A nanobody against an actinomycete acyl carrier protein

The target is an acyl carrier protein from actinomycetes, possibly one domain of a larger chain. The site spans short helices and neighboring loops, mixing hydrophobic side chains with acidic ones. The binder is a nanobody of 119 residues.

Target sequence: MNVHQATALFRRVLENPEVTAESDFFDAGGDSLLATRVLSAVARDHGVELTFEDFLLAPTPATLAGAVSAGAVSGGAVSGGAVPTGAVSGGAVSAGAVSDGAVSGGPR

Starting nanobody: EVQLVESGGGLVQPGGSLRLSCAASGFTVIDYVMSWVRQAPGKGLEWVSYILERSGYTNYADSVKGRFTISRDNSKNTLYLQMNSLRAEDTASYYCARGGVSSRDSGVWGQGTLVTVSS

Modelled complex:
Amino acid sequence: MNVHQATALFRRVLENPEVTAESDFFDAGGDSLLATRVLSAVARDHGVELTFEDFLLAPTPATLAGAVSAGAVSGGAVSGGAVPTGAVSGGAVSAGAVSDGAVSGGPR
Amino acid sequence: EVQLVESGGGLVQPGGSLRLSCAASGFTVIDYVMSWVRQAPGKGLEWVSYILERSGYTNYADSVKGRFTISRDNSKNTLYLQMNSLRAEDTASYYCARGGVSSRDSGVWGQGTLVTVSS
Repeated sequence: MNVHQATALFRRVLENPEVTAESDFFDAGGDSLLATRVLSAVARDHGVELTFEDFLLAPTPATLAGAVSAGAVSGGAVSGGAVPTGAVSGGAVSAGAVSDGAVSGGPR
Repeated sequence: EVQLVESGGGLVQPGGSLRLSCAASGFTVIDYVMSWVRQAPGKGLEWVSYILERSGYTNYADSVKGRFTISRDNSKNTLYLQMNSLRAEDTASYYCARGGVSSRDSGVWGQGTLVTVSS
């Protein structure tokens, strides 16, 4: 999910075309029920299940897009390879995709 | 003007108790999701508790469940966090927020109150 998609989602759920990437959901007329609709749409369209508590820490389109992207890193799949801690020489791990295991080792 | 002001932080020994207050102005707390979040030194934000608009349904992070109680006093337009059985790991700046916490430029949240739990 990118920031544009997150902004469009907020605008649709809140029925508020004035929402920007920095608009706080609850300042823009959101409540707990409308937040549930946002989280359901994220799960349906992007395969990332965020809790309401996660949303409280990411209540703008920009921060929601970041949280969804973090949750979708490597499709959530971490192979049984090394779990890297800290910098790893000689191994490869991708940033944001803990896909090859910033989970202990890997270069990043 | 919309404003939240936290108070009640301080230094306390492990096992002690504190009650944090969050005085709201410019809006009515019962109409909004209200939350407490905290930030330990050098760490990211952690949500602590929330109370839902009107119904007053509450929830807590597992790390504080059974020790902390969120409440509100609608006649004083004030949110509270009662913290009991405090531990060193509870040391943080505590913030109240209307809804969630994003950035100081885009949300309604206070400046925080420091809680230090130390022998």

Numbering runs sequentially along each chain, not by an antibody scheme. All structures and outcomes here are computer predictions, and none has been measured. Each variant is built on, and compared with, the best design so far, called the incumbent. Swaps are always in the binder.

The first variant is G99A, at a CDR3 glycine that grazes target F26 and L56. The modelled interface deteriorates sharply, and no reliable pose emerges. There may be no room for even a methyl group, or the loop may need backbone angles that suit glycine.

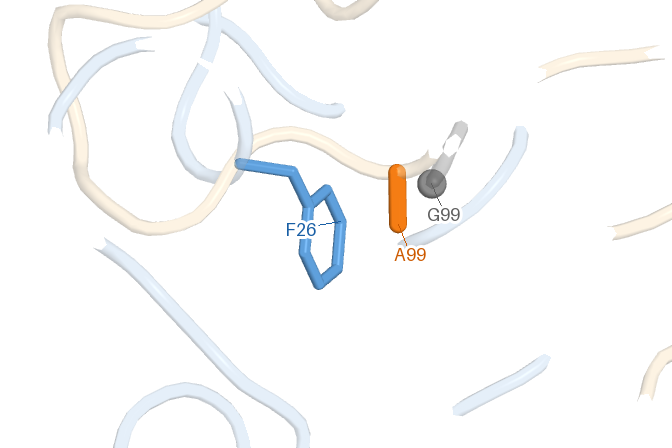
G99A laid onto the earlier pose near target F26, with the old side chain gray, the new one orange and target residues blue. These views use one predicted model apiece and draw its polar contacts as dashes; only those that persist from model to model count as bonds in the text.

S102D replaces a CDR3 serine that rests against target P59. It ranks far worse, with no dependable placement on the target. A carboxylate is probably costly to bury against a proline ring.

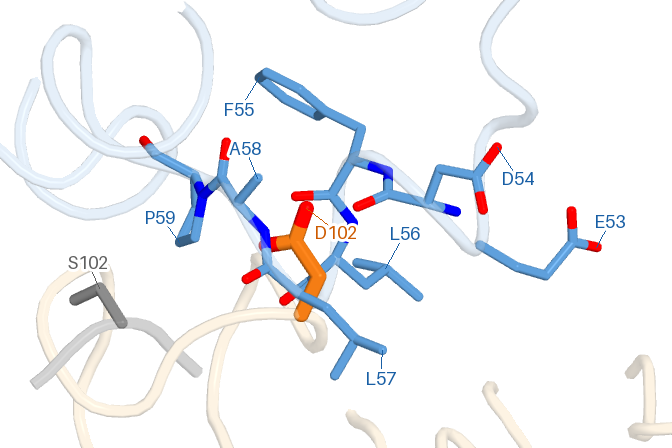
S102D laid onto the earlier pose, beside target residues E53 through P59.

N59K+G100A changes a CDR2 asparagine that hydrogen-bonds to target E53 and a CDR3 glycine that brushes target D24, F26, L56 and P59. The pair comes out far behind in the prediction, and the pose is uncertain. Lysine might be expected to suit a glutamate and alanine might crowd the loop, but their effects cannot be separated.

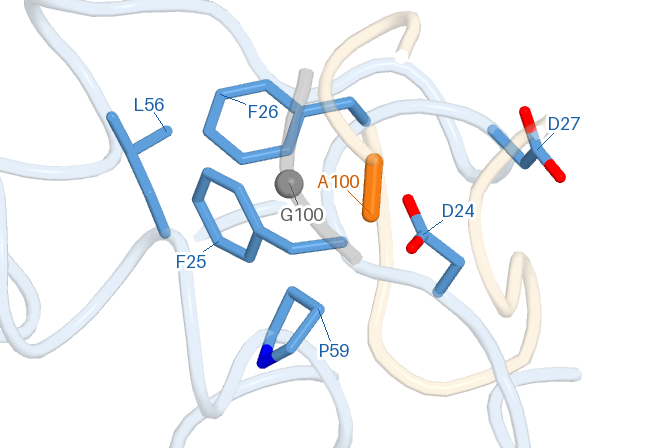
G100A laid onto the earlier pose, near target D24, F26, L56 and P59.

In L52Y+R98E, the CDR2 leucine packs against target S32 and F52, and the CDR3 arginine forms a salt bridge with target D27. The variant scores far below the incumbent and has no convincing pose. Charge reversal opposite D27 is a plausible cause, though the bulkier tyrosine may also interfere.

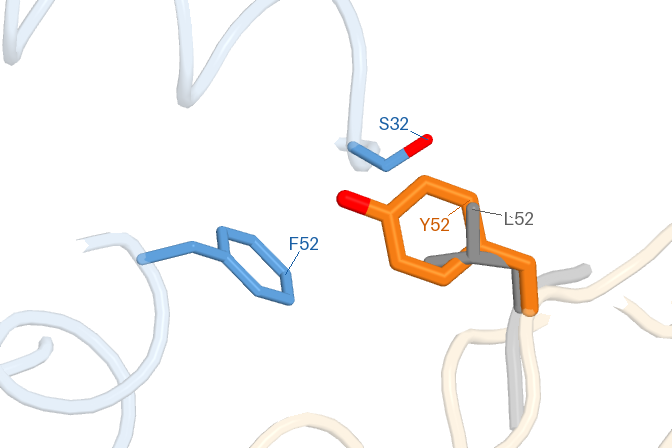
L52Y laid onto the earlier pose, near target S32 and F52.

D105G removes a CDR3 aspartate that has no steady contact with the target. The modelled interface improves, and this variant becomes the incumbent. The pose shifts, but the glycine makes no steady contact either. Shedding negative charge near an acidic surface may help, as may a more flexible loop.

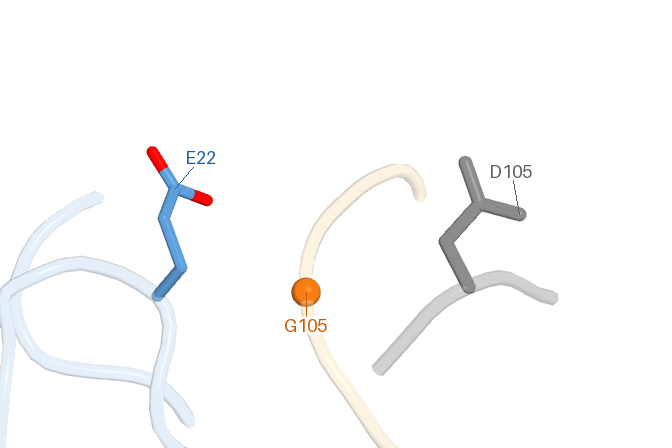
D105G near target E22, with the old binder laid onto the new pose.

R98S+S106M replaces the arginine paired with target D27 and a CDR3 serine lightly touching target E22 and D24. The combination is computed to be strongly unfavorable, and the model cannot place the binder confidently. Serine cannot keep the salt bridge, and methionine is a poor match for acidic neighbors, so either could be responsible.

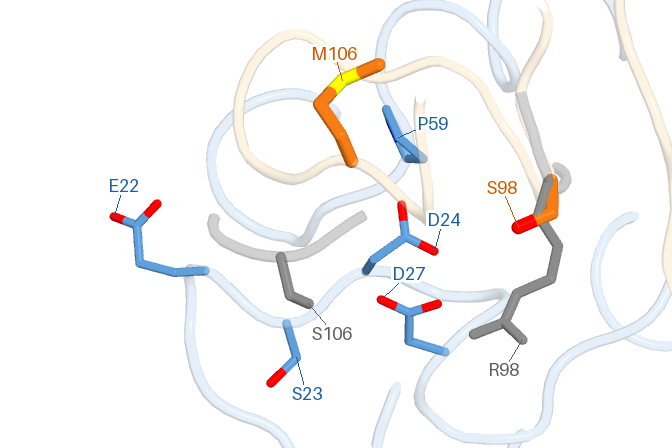
R98S+S106M laid onto the earlier pose, near target E22, D24 and D27.

E53D shortens a CDR2 glutamate that hydrogen-bonds to target S32, including its backbone, while lying near the like charge of target D31. It ranks far worse. Aspartate keeps the same contacts in a shifted pose, which suggests that the shorter chain reaches S32 only at some cost to the overall fit.

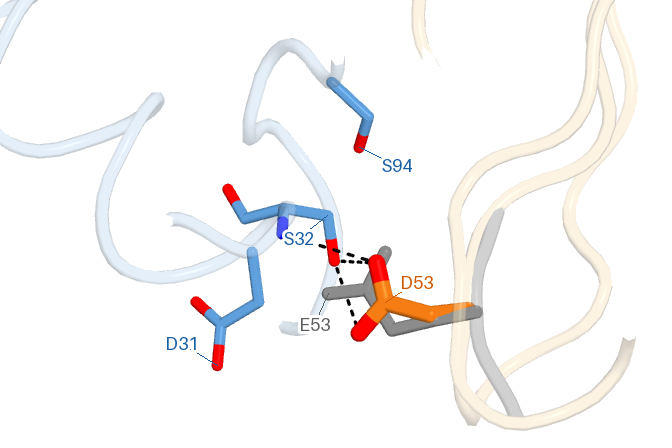
E53D near target D31 and S32, with the old binder laid onto the new pose.

V101T puts a hydroxyl on a CDR3 residue whose backbone hydrogen-bonds to the backbone of target L56. The variant comes out behind in the prediction. That bond survives, but the pose moves and binder S102 loses its packing on target P59, so the loop may be seated less well in this background.

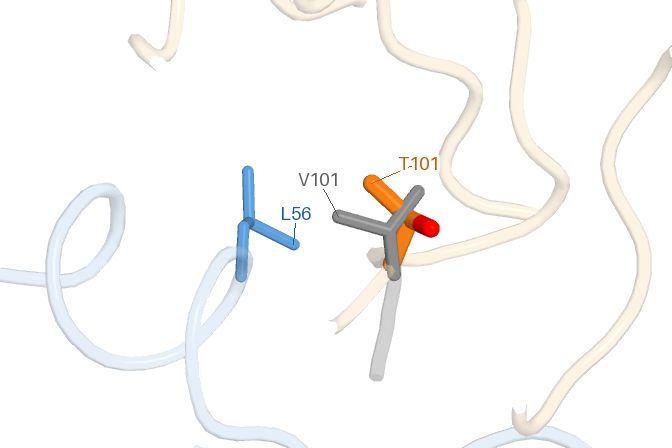
V101T near target L56, with the old binder laid onto the new pose.

V101F places an aromatic ring at the same position, beside target L56. It scores below the incumbent. The backbone bond again persists in a shifted pose, and the ring gains no steady packing, so the extra hydrophobic bulk appears to go unused.

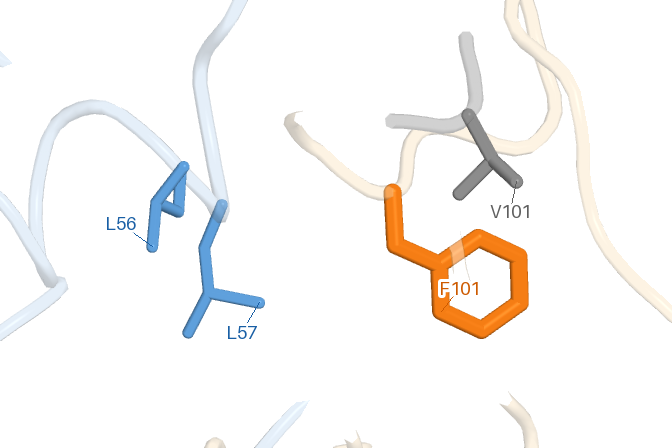
V101F beside target L56 and L57.

S102I+G107D changes the serine on target P59 and a CDR3 glycine that skims target D24 and D27. The modelled interface deteriorates greatly, leaving no trustworthy pose. Isoleucine may be too large, or the new aspartate may be repelled by the target's two.

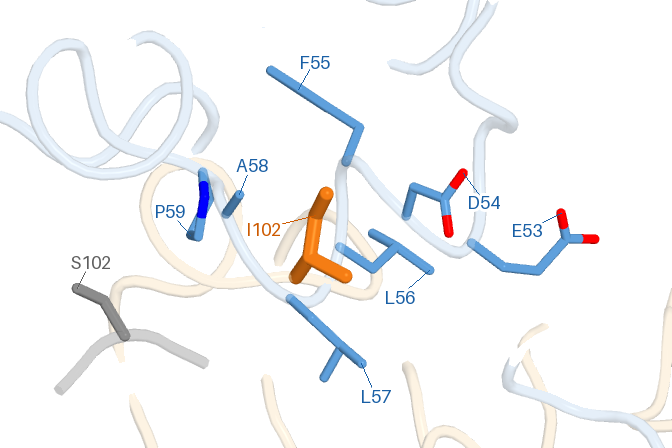
S102I laid onto the earlier pose, beside target residues E53 through P59.

V101T+S103G pairs the threonine swap, at the backbone link to target L56, with removal of a CDR3 serine that has no steady target contact. It ranks better, and both swaps join D105G in the new incumbent. The L56 bond holds, binder G103 makes no steady contact, and the pose shifts. Binder S102 again leaves target P59, but in this design it rests on target T63, and binder S106 hydrogen-bonds to the backbone of target E22 and D24. Since V101T alone came out behind, S103G makes the difference in this background, perhaps by letting the loop settle differently.

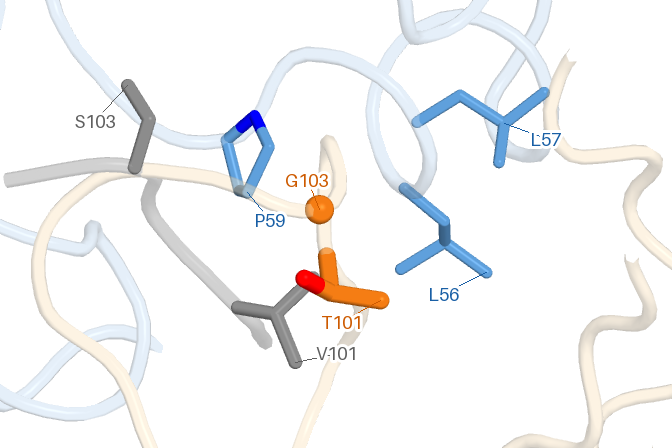
V101T+S103G near target L56, L57 and P59.

Y57W enlarges a CDR2 tyrosine that lacks any steady target contact. The swap is computed to be highly unfavorable. In the altered pose, tryptophan only grazes target A97, and the contacts do not explain so large a loss.

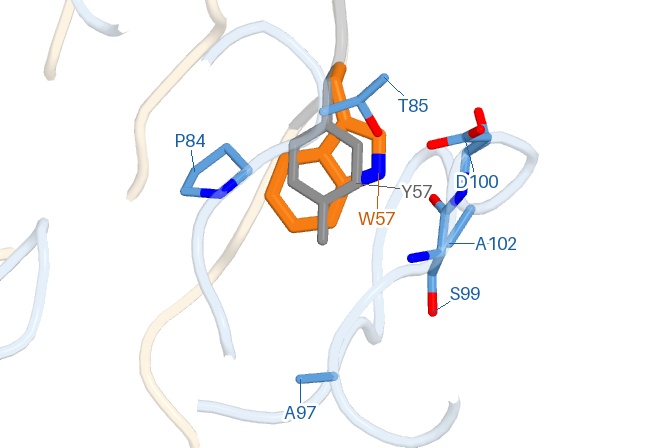
Y57W near target P84, T85 and A97, with the old binder laid onto the new pose.

R104P replaces a CDR3 arginine in faint contact with target V98 and V103. It comes out far behind in the prediction. Proline makes no steady contact and the pose shifts. Binder L52 gains packing on target S32, but binder S102 leaves target T63 and binder S106 loses its bonds to target E22. Proline probably constrains the loop, and the lost positive charge may matter too.

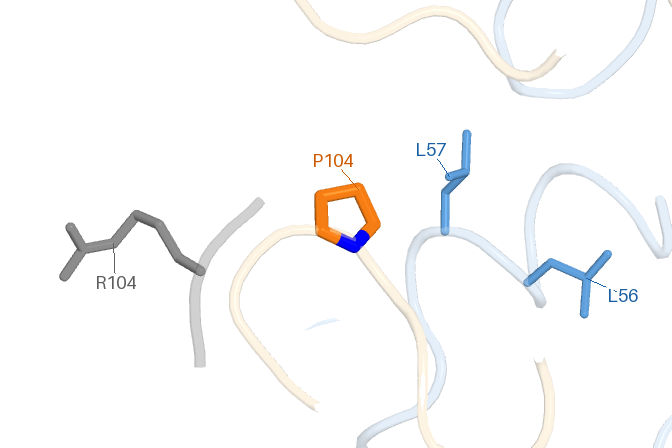
R104P with target L56 and L57, the old binder laid onto the new pose.

L52D+S106K changes the leucine packed on target F52 and the serine bonded to the backbone of target E22 and D24. The variant scores far below the incumbent, without a credible pose. Aspartate is a poor partner for a phenyl ring, and lysine may not fit where serine does, but neither is tested alone.

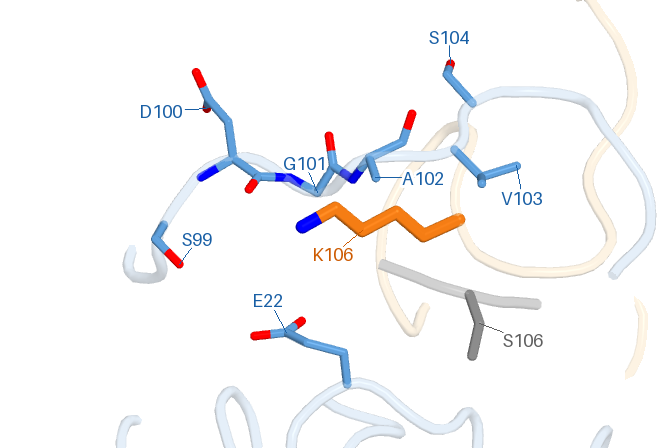
S106K laid onto the earlier pose, near target E22 and residues S99 through S104.

V33L+S102V enlarges a CDR1 valine nestled against target F26, S32 and F52, along with the serine on target T63. It ranks far worse, and no pose is well supported. Either swap could overfill a close fit. Every variant that replaces binder S102 has fared badly, consistent with a need for a small, neutral side chain.

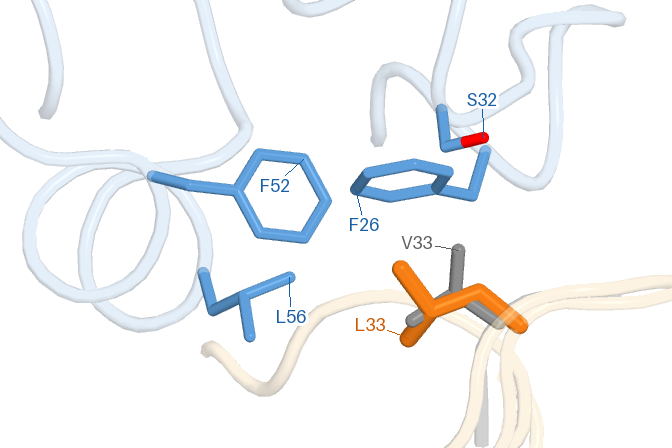
V33L among target F26, S32, F52 and L56.

E53D is tried on the current incumbent, where the glutamate still bonds to target S32 near target D31. The modelled interface deteriorates severely, this time with no reliable pose. The agreement between two backgrounds suggests that glutamate's reach matters, since the charge is unchanged.

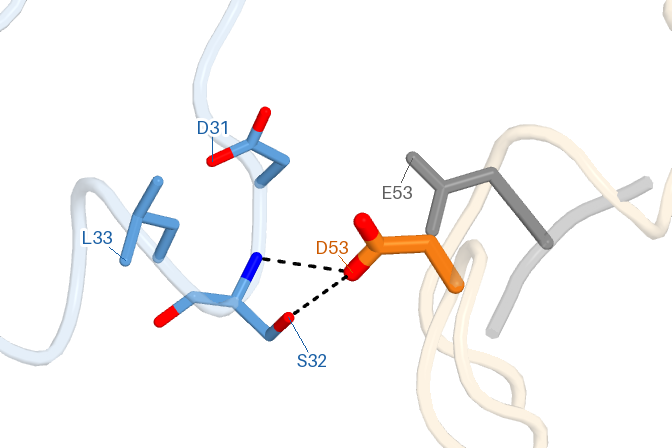
E53D beside target D31, S32 and L33.

G105V adds a branched side chain where the binder's glycine brushes target E22 and V103. The variant scores far below the incumbent. Valine makes no steady contact, and although binder L52 picks up target S32 in the shifted pose, binder S106 loses its bonds to target E22 and D24. Glycine outperforms both aspartate and valine here, which points to flexibility or lack of space more than charge alone.

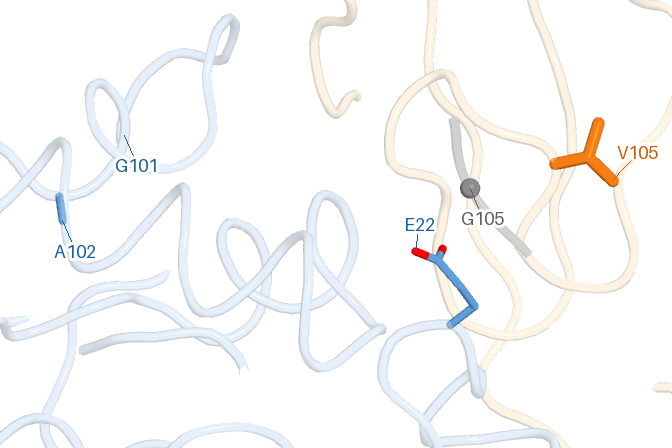
G105V near target E22, G101 and A102.

The best design overall carries V101T+S103G+D105G. It ranks far better than the start, though its predicted interface is only moderately confident.

Final nanobody: EVQLVESGGGLVQPGGSLRLSCAASGFTVIDYVMSWVRQAPGKGLEWVSYILERSGYTNYADSVKGRFTISRDNSKNTLYLQMNSLRAEDTASYYCARGGTSGRGSGVWGQGTLVTVSS

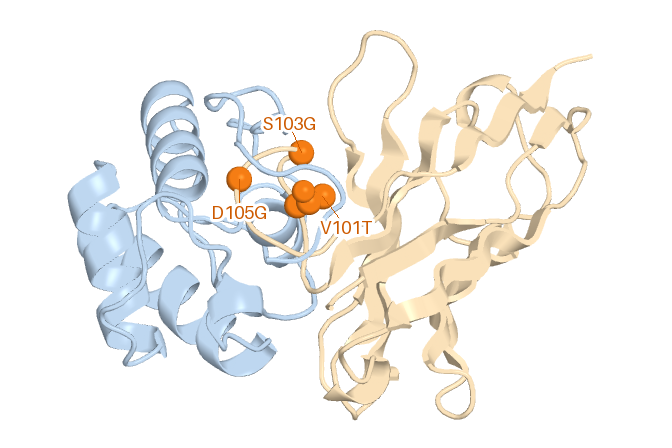
The final complex, with the target pale blue, the binder pale orange and the side chains that differ from the start as orange spheres.

The predictions favor a binder that covers the target's hydrophobic patch with closely fitting nonpolar and aromatic side chains. Binder V33 meets target F26 and F52, binder Y50 and L52 also lie on target F52, and binder W47 packs on target E53 and L57. Around this patch, they favor glutamate at binder 53 to reach target S32, arginine at binder 98 opposite target D27, and a backbone bond from binder 101 to target L56. Small serines at binder 102 and 106 meet target T63 and the backbone of target E22 and D24. Several of these preferences rest on paired swaps or on contacts alone.

In CDR3, the predictions favor glycine at 99, 105 and, alongside T101, 103, apparently because it lets neighboring residues reach the target. They disfavor added bulk in this loop, proline at 104, tryptophan at 57 in CDR2, a shortened acid at 53, and probably any new negative charge facing the target's acidic rim.